Shaping a nanobody interface against a grass gamma-SNAP

A protein surface that sets aromatic and aliphatic side chains beside carboxylates and amides poses a chemical problem: a binder must cover the greasy parts while replacing the hydrogen bonds that the polar groups make with water. Such a site lies on the helices and loops of gamma-soluble NSF attachment protein from Poaceae, here the target of a nanobody. All structures and effects below come from a structural model, and although plausible, they remain unverified predictions.

Target sequence: VPCVQAYLSAIIIYLYAHDFQQAQKCYNDCSEVQGFLSSDQNRCAMKLLSAYEEGDAEEIKRAAQSSAINHLDHVVIRLARKLPTGDLQAIKKDVGGDDGDSLDEDDLT

Starting nanobody: DVQLVESGGGLVQAGGSLRVSCAASGRTSGILLMGWFRQAPGKEREFVAAIGMLLGTTYYADSVKGRFTISRDSAKNTVYLQMNSLKPEDTAVYYCAATEGIKRLPPSSEEIYDYWGQGTQVTVSS

Modelled complex:
Amino acid sequence: VPCVQAYLSAIIIYLYAHDFQQAQKCYNDCSEVQGFLSSDQNRCAMKLLSAYEEGDAEEIKRAAQSSAINHLDHVVIRLARKLPTGDLQAIKKDVGGDDGDSLDEDDLT
Amino acid sequence: DVQLVESGGGLVQAGGSLRVSCAASGRTSGILLMGWFRQAPGKEREFVAAIGMLLGTTYYADSVKGRFTISRDSAKNTVYLQMNSLKPEDTAVYYCAATEGIKRLPPSSEEIYDYWGQGTQVTVSS
Repeated sequence: VPCVQAYLSAIIIYLYAHDFQQAQKCYNDCSEVQGFLSSDQNRCAMKLLSAYEEGDAEEIKRAAQSSAINHLDHVVIRLARKLPTGDLQAIKKDVGGDDGDSLDEDDLT
Repeated sequence: DVQLVESGGGLVQAGGSLRVSCAASGRTSGILLMGWFRQAPGKEREFVAAIGMLLGTTYYADSVKGRFTISRDSAKNTVYLQMNSLKPEDTAVYYCAATEGIKRLPPSSEEIYDYWGQGTQVTVSS
């Protein structure tokens, strides 16, 4: 369902940007969308958010590889693969979303 | 460059209630946990309660469980600690604290908290 995919995509974008407050707001807004609470997208979002709250870097990586993410826009899939897992220094000074680095680096690995 | 400002402290009789607040300002979008610690005179600072900013999961020290409730208003970057059934041993300076980014230690661990407020005095008279 495109609406629930859009919410999962937004949560991933916010997590990538270290904007945890907007990720939380987005997730709360999703709870009012018909079909989200029973969706694979909700389960994926819950796993990601829980892993971030608990500091579980391995679960962040596992949740980012879930099949629900494979249905998203290609750009969002690449962002999910780059989700921060516990190193703040690289992001804190330079959170700007799409900086100079290319999101087209999926060919590298 | 996150500032935490506590408010709501004061003097209250045993058995009474008090609510303290912590407002966060500055670059707050990266905060994952906010919580409360307290320090009584001559004692080590101890964990009271914490709340996760993504899902709202709450954590409490055993000594306050059932009496204190932590909550948040994410729209205002504010965390509240409702303290009921107060006892003289709850007398302390209450400090707000916040964790930026992912830490791999429990919310009760003082060392994960990057930002601290100045504290607000809570005094419970017998």

Numbering is sequential along each chain, with no antibody scheme. At the outset, the nanobody's CDR1 meets target Phe20 and Gln21, CDR2 surrounds target Glu53, and CDR3 reaches target Tyr52 and Thr85. Each step makes substitutions in the nanobody and is compared with the baseline, the best design so far.

The first step combines G30S in CDR1 with I102L and R104K in CDR3, and is predicted to be beneficial. Where glycine only grazed the target, Ser30 hydrogen-bonds to the backbone of target His18 and rests against Phe20. Leu102 keeps target Tyr52 but exchanges Gly55, Thr85 and Gly86 for the nonpolar Ile60 and Pro84. Lys104 gives up the arginine's hydrogen bond to the target Thr85 backbone. This step cannot apportion the credit, and all three substitutions enter the baseline.

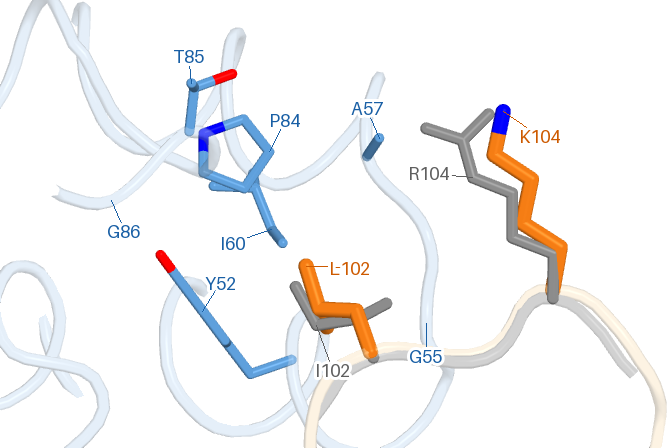
I102L and R104K near target Tyr52, Ile60, Pro84 and Thr85, with old side chains gray, new ones orange and target residues blue. Throughout, dashed lines are the polar contacts of just the one model drawn; some don't hold up in repeat predictions, and the text doesn't count them.

T57K, in CDR2, is predicted to be neutral. The threonine's hydrogen bond to target Glu53 gives way to a salt bridge with Glu54. One polar interaction may simply be worth about as much as the other, and the baseline stands.

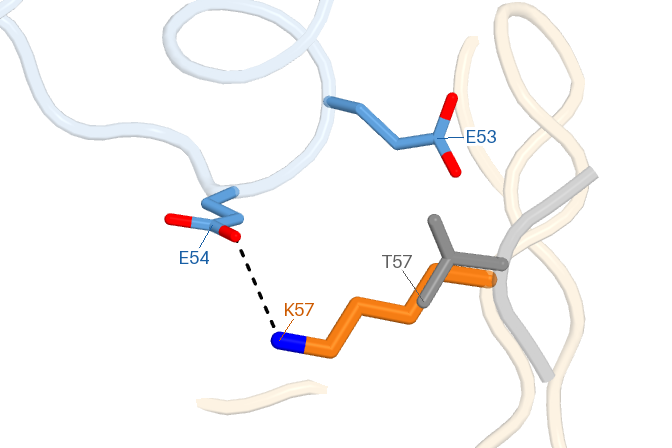
T57K beside target Glu53 and Glu54.

Also in CDR2, L54A is predicted to be severely damaging. The leucine lies against target Phe20, Gln24, Leu49 and Glu53, and its backbone hydrogen-bonds to Glu53. With alanine, no reliable binding mode emerges, presumably because a methyl group cannot fill that space.

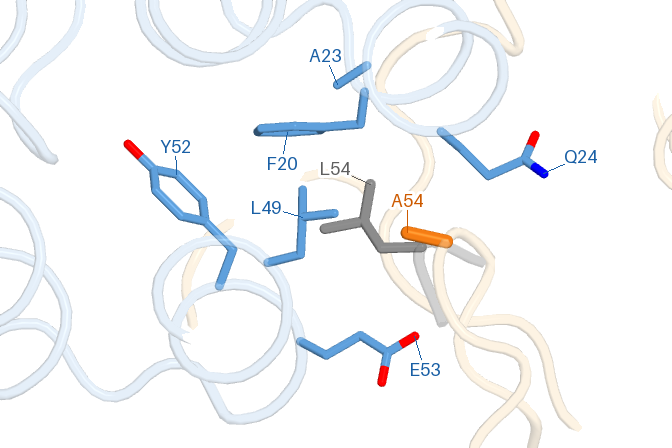
L54A laid onto the earlier design's pose, among target Phe20, Gln24, Leu49 and Glu53.

Together, the CDR3 substitutions L102V and K104R are predicted to be deleterious. Val102 retains target Tyr52 and Ile60 but loses Pro84, while Arg104 only skims Gly55. New polar links form, including a main-chain hydrogen bond from Val102 to target Gly86 and a salt bridge from nanobody Lys103 to target Asp87, yet they apparently do not compensate.

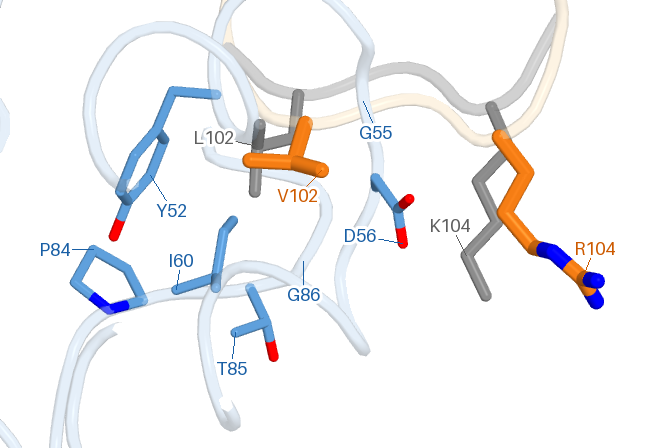
L102V and K104R near target Tyr52, Gly55, Ile60 and Pro84.

The next step, G101L in CDR3, is predicted to be damaging. The glycine hardly met target Phe20, and the leucine finds a contact with target Leu88, but neighboring Leu102 comes away from target Pro84. The added bulk may shift the loop out of a better fit.

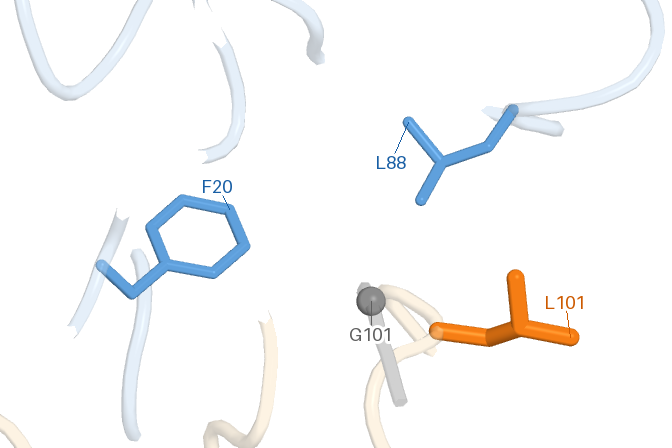
G101L with target Phe20 and Leu88.

L54G, in CDR2, is predicted to be strongly deleterious, and the complex has no dependable arrangement. Glycine removes the side chain that covered target Phe20 and Leu49, and its flexibility may also loosen the backbone that engages Glu53.

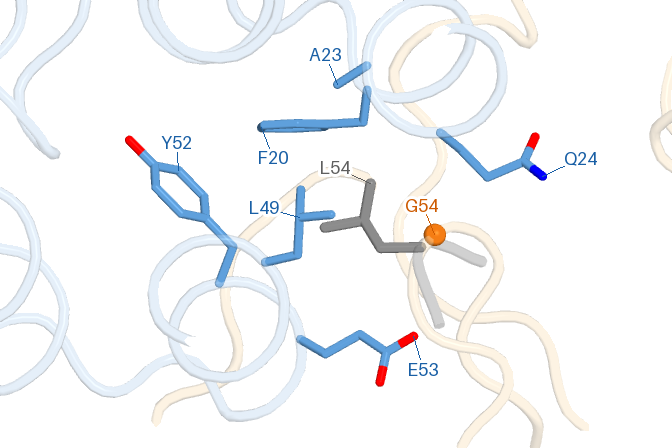
L54G superimposed on the earlier design's pose, near target Phe20, Leu49 and Glu53.

Restoring the original CDR3 isoleucine with L102I is predicted to be deleterious. The side chain keeps target Tyr52 but leaves Ile60 and Pro84 for Gly55 and Thr85. Since the two residues are isomers, shape is the likely cause: leucine branches farther from the backbone. This isolates Leu102 as a contributor to the first step's gain.

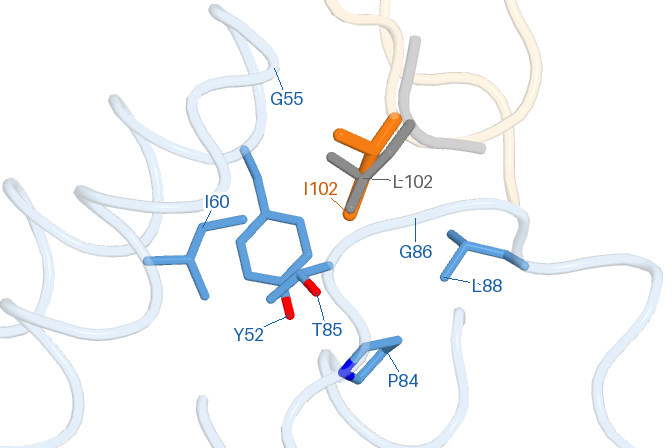
L102I among target Tyr52, Ile60, Pro84 and Thr85.

L54W places an indole in CDR2 and is predicted to be severely damaging. No credible complex remains. The space that leucine occupies between target Phe20, Leu49 and Glu53 seems to limit size in both directions.

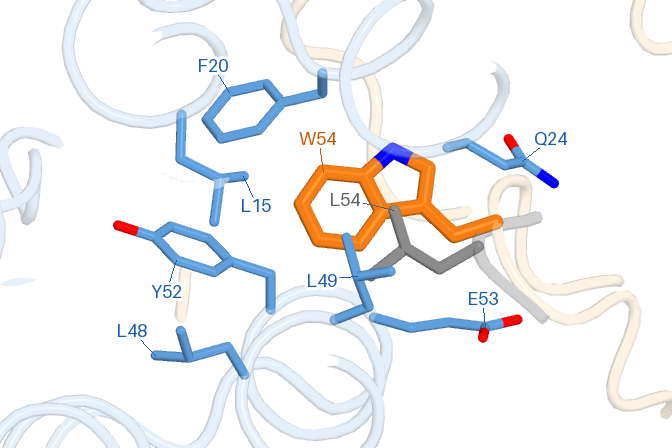
L54W amid target Phe20, Gln24, Leu49 and Glu53.

Pairing T57K in CDR2 with L102V in CDR3 is predicted to be damaging. Lys57 forms its salt bridge with target Glu54 and a backbone hydrogen bond to Glu53, while Val102 touches Tyr52 and Gly55 but neither Ile60 nor Pro84. As T57K alone was neutral, the shorter valine is the probable cause.

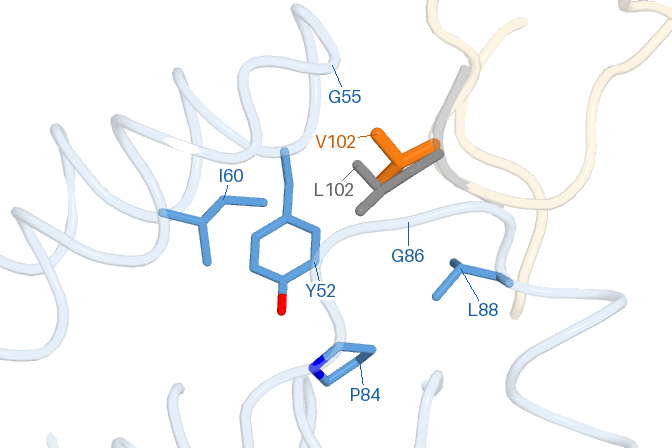
L102V near target Tyr52, Gly55, Ile60 and Pro84.

For L55F, in CDR2, the effect is predicted to be deleterious. Phenylalanine preserves the leucine's contacts with target Leu49, Ser50 and Glu53 but drops Tyr27. Farther off, nanobody Ser30 loses its hydrogen bond to target His18, and Leu102 slips off target Pro84, suggesting that the rigid ring alters how the whole nanobody sits.

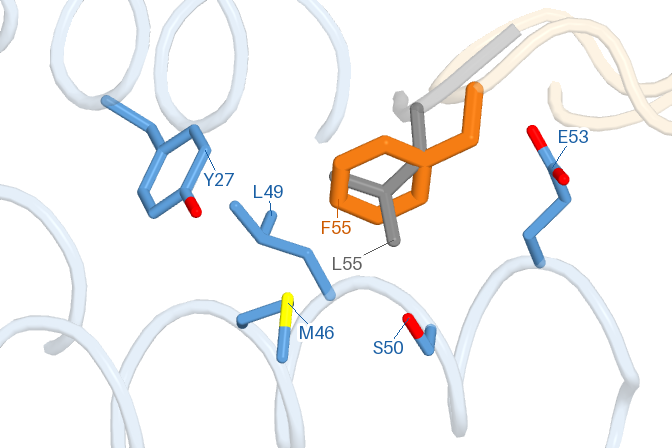
L55F beside target Tyr27, Leu49, Ser50 and Glu53.

In CDR1, L32M is predicted to be strongly deleterious. The leucine leaned on target Phe20, whereas the methionine variant settles into no trustworthy position. That contact alone does not explain so large an effect from so mild a chemical change.

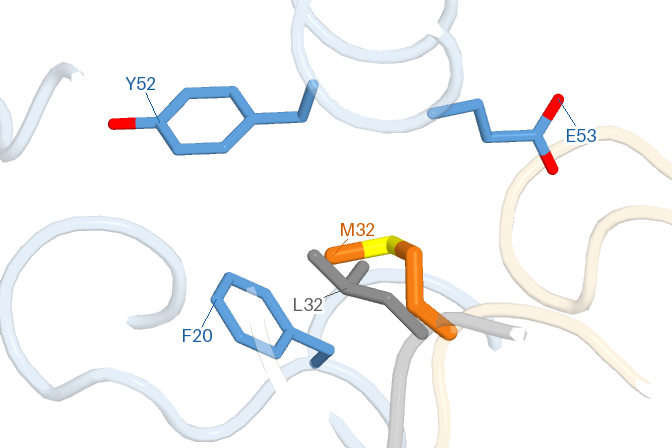
L32M near target Phe20, Tyr52 and Glu53.

T57K in CDR2 with T99V in CDR3 is predicted to be advantageous. Lys57 again pairs with target Glu54 and hydrogen-bonds to Glu53 through its backbone, and nanobody Leu54 gains contact with target Tyr52. Neither threonine nor valine at position 99 steadily touches the target. Because T57K alone was neutral, Val99 probably helps indirectly, perhaps by supporting the loop, although it may need the lysine to do so. Both join the baseline.

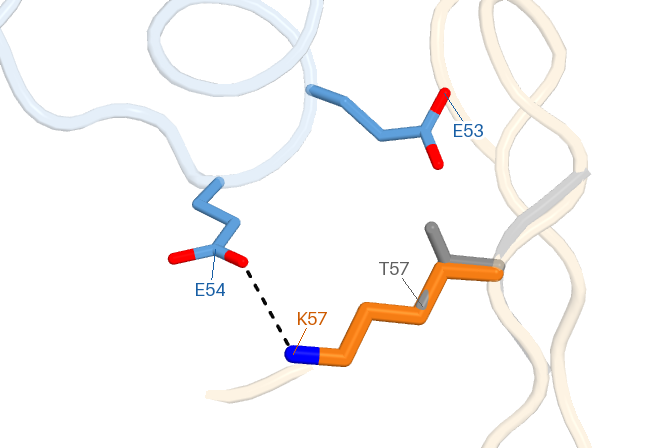
T57K with target Glu53 and Glu54.

G52Y, in CDR2, is predicted to be severely damaging, leaving no convincing docked structure. The glycine lies just within reach of target Glu53, so a phenol ring here plausibly crowds the glutamate or distorts the loop around it.

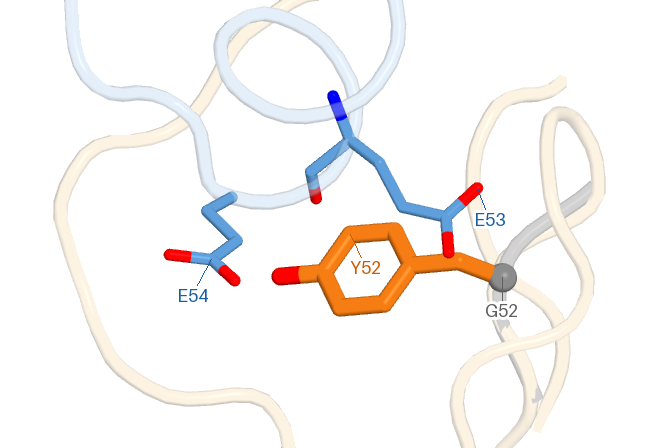
G52Y laid onto the earlier design's pose, next to target Glu53 and Glu54.

The combination of L54T in CDR2 and L102I in CDR3 is predicted to be highly deleterious. With no reliable complex, neither leucine's packing can be recognized. L102I alone was less harmful on an earlier baseline, which points to the short, polar threonine as a poor partner for target Phe20, Leu49 and Tyr52.

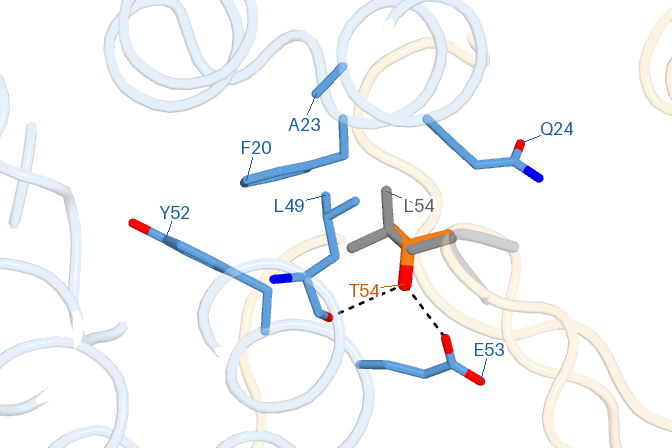
L54T among target Phe20, Leu49, Tyr52 and Glu53.

L54V with K57R, both in CDR2, is predicted to be severely damaging. The model cannot place this variant with any certainty. Arginine keeps the positive charge that faced target Glu54, while valine shortens the side chain that reached target Phe20 and Leu49. The other results at position 54 implicate valine, though the two are not separated here.

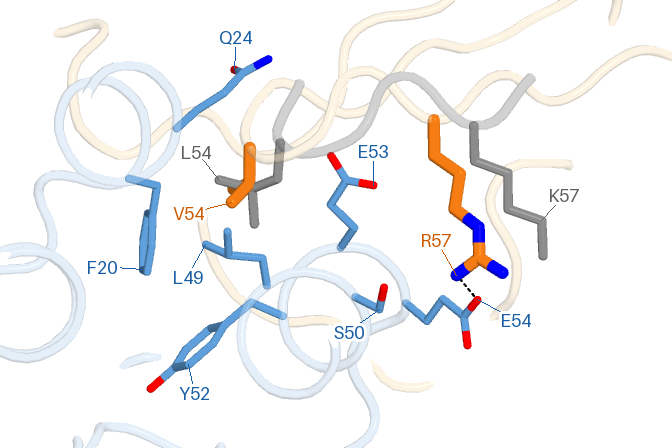
L54V and K57R near target Phe20, Leu49, Glu53 and Glu54.

L32R, in CDR1, is predicted to be beneficial. Arginine keeps the leucine's contact with target Phe20, extends to Glu53 and Gly55, and hydrogen-bonds to the Glu53 backbone. Its polar tip, which leucine and methionine lack, may be what matters. The backbone of nanobody Met53 also gains a hydrogen bond to target Glu53, and Leu55 reaches target Met46. In exchange, Ser30 merely rests on target His18, Leu54 leaves target Gln24, and Lys57 loses its salt bridge. Arg32 is carried into the baseline.

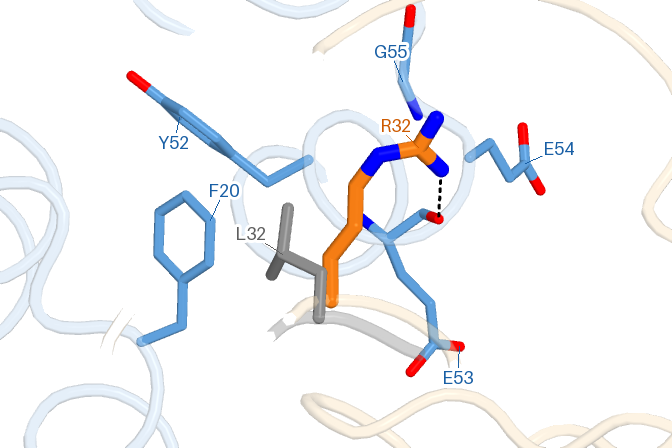
L32R alongside target Phe20, Glu53 and Gly55.

S29G and I31L, both in CDR1, are predicted to be tolerated, with no clear gain. Gly29 loses the serine's contact with target Asp19 but keeps its main-chain hydrogen bonds to Phe20 and Gln21, and position 31 remains at the fringe of target Phe20. Nanobody Thr28 and framework Asn77 lose their hydrogen bonds to target Gln21, and Leu102 parts from target Ile60. The contacts do not show why these losses cost so little. The baseline is unchanged.

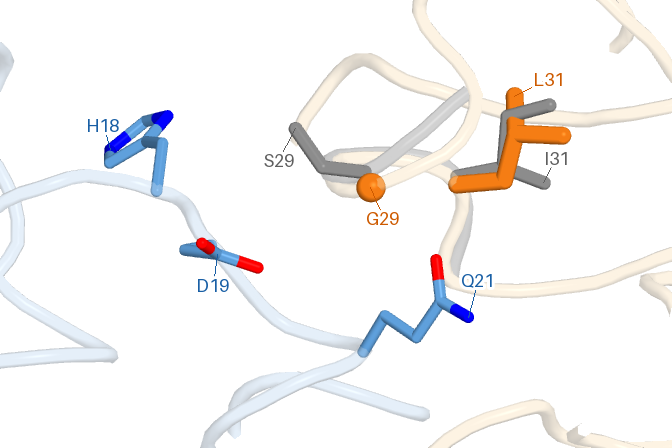
S29G and I31L near target His18, Asp19 and Gln21.

The best design overall carries G30S, L32R, T57K, T99V, I102L and R104K. It is predicted to be far better than the starting nanobody, and its interface is modelled with confidence.

Final nanobody: DVQLVESGGGLVQAGGSLRVSCAASGRTSSIRLMGWFRQAPGKEREFVAAIGMLLGKTYYADSVKGRFTISRDSAKNTVYLQMNSLKPEDTAVYYCAAVEGLKKLPPSSEEIYDYWGQGTQVTVSS

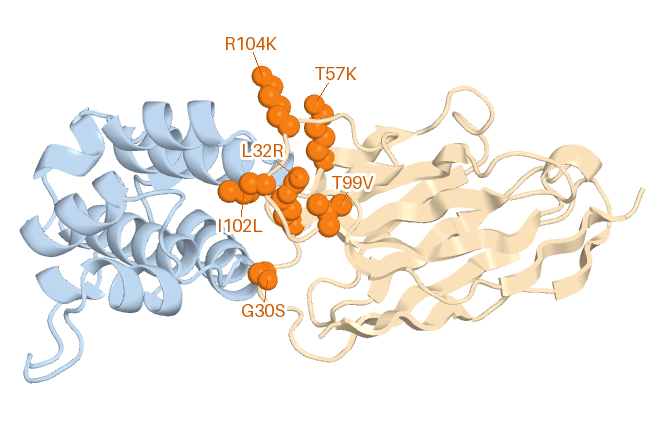
The whole final complex, with the target pale blue, the nanobody pale orange and side chains that differ from the start as orange spheres.

For this target, the predictions favor well-fitted leucines surrounded by backbone hydrogen bonds. Nanobody Leu54, against target Phe20, Tyr52 and Glu53, appears most exacting, since no variant replacing it holds a reliable pose. Leu55 suits the helical surface at target Tyr27, Met46 and Leu49, and Leu102 spans target Tyr52, Ile60 and Pro84, the last a contact that several poorer designs lose.

Among the polar positions, the predictions favor Arg32 reaching from target Phe20 to the Glu53 backbone, and a CDR2 main chain that hydrogen-bonds to Glu53 from Met53 through Gly56. Nanobody Ser29 ties its backbone to target Phe20 and Gln21, while Lys103 and Lys104 do likewise with target Gly55, and Lys104 also pairs with target Asp56. Ser30, Lys104, Lys57 and Val99 are favored only as parts of combinations. In the nanobody, the predictions argue against bulk at Gly52 or Gly101, methionine at 32, an aromatic ring at 54 or 55, and beta-branched residues at 54 or 102, and they give little reason to trade close packing for an extra salt bridge.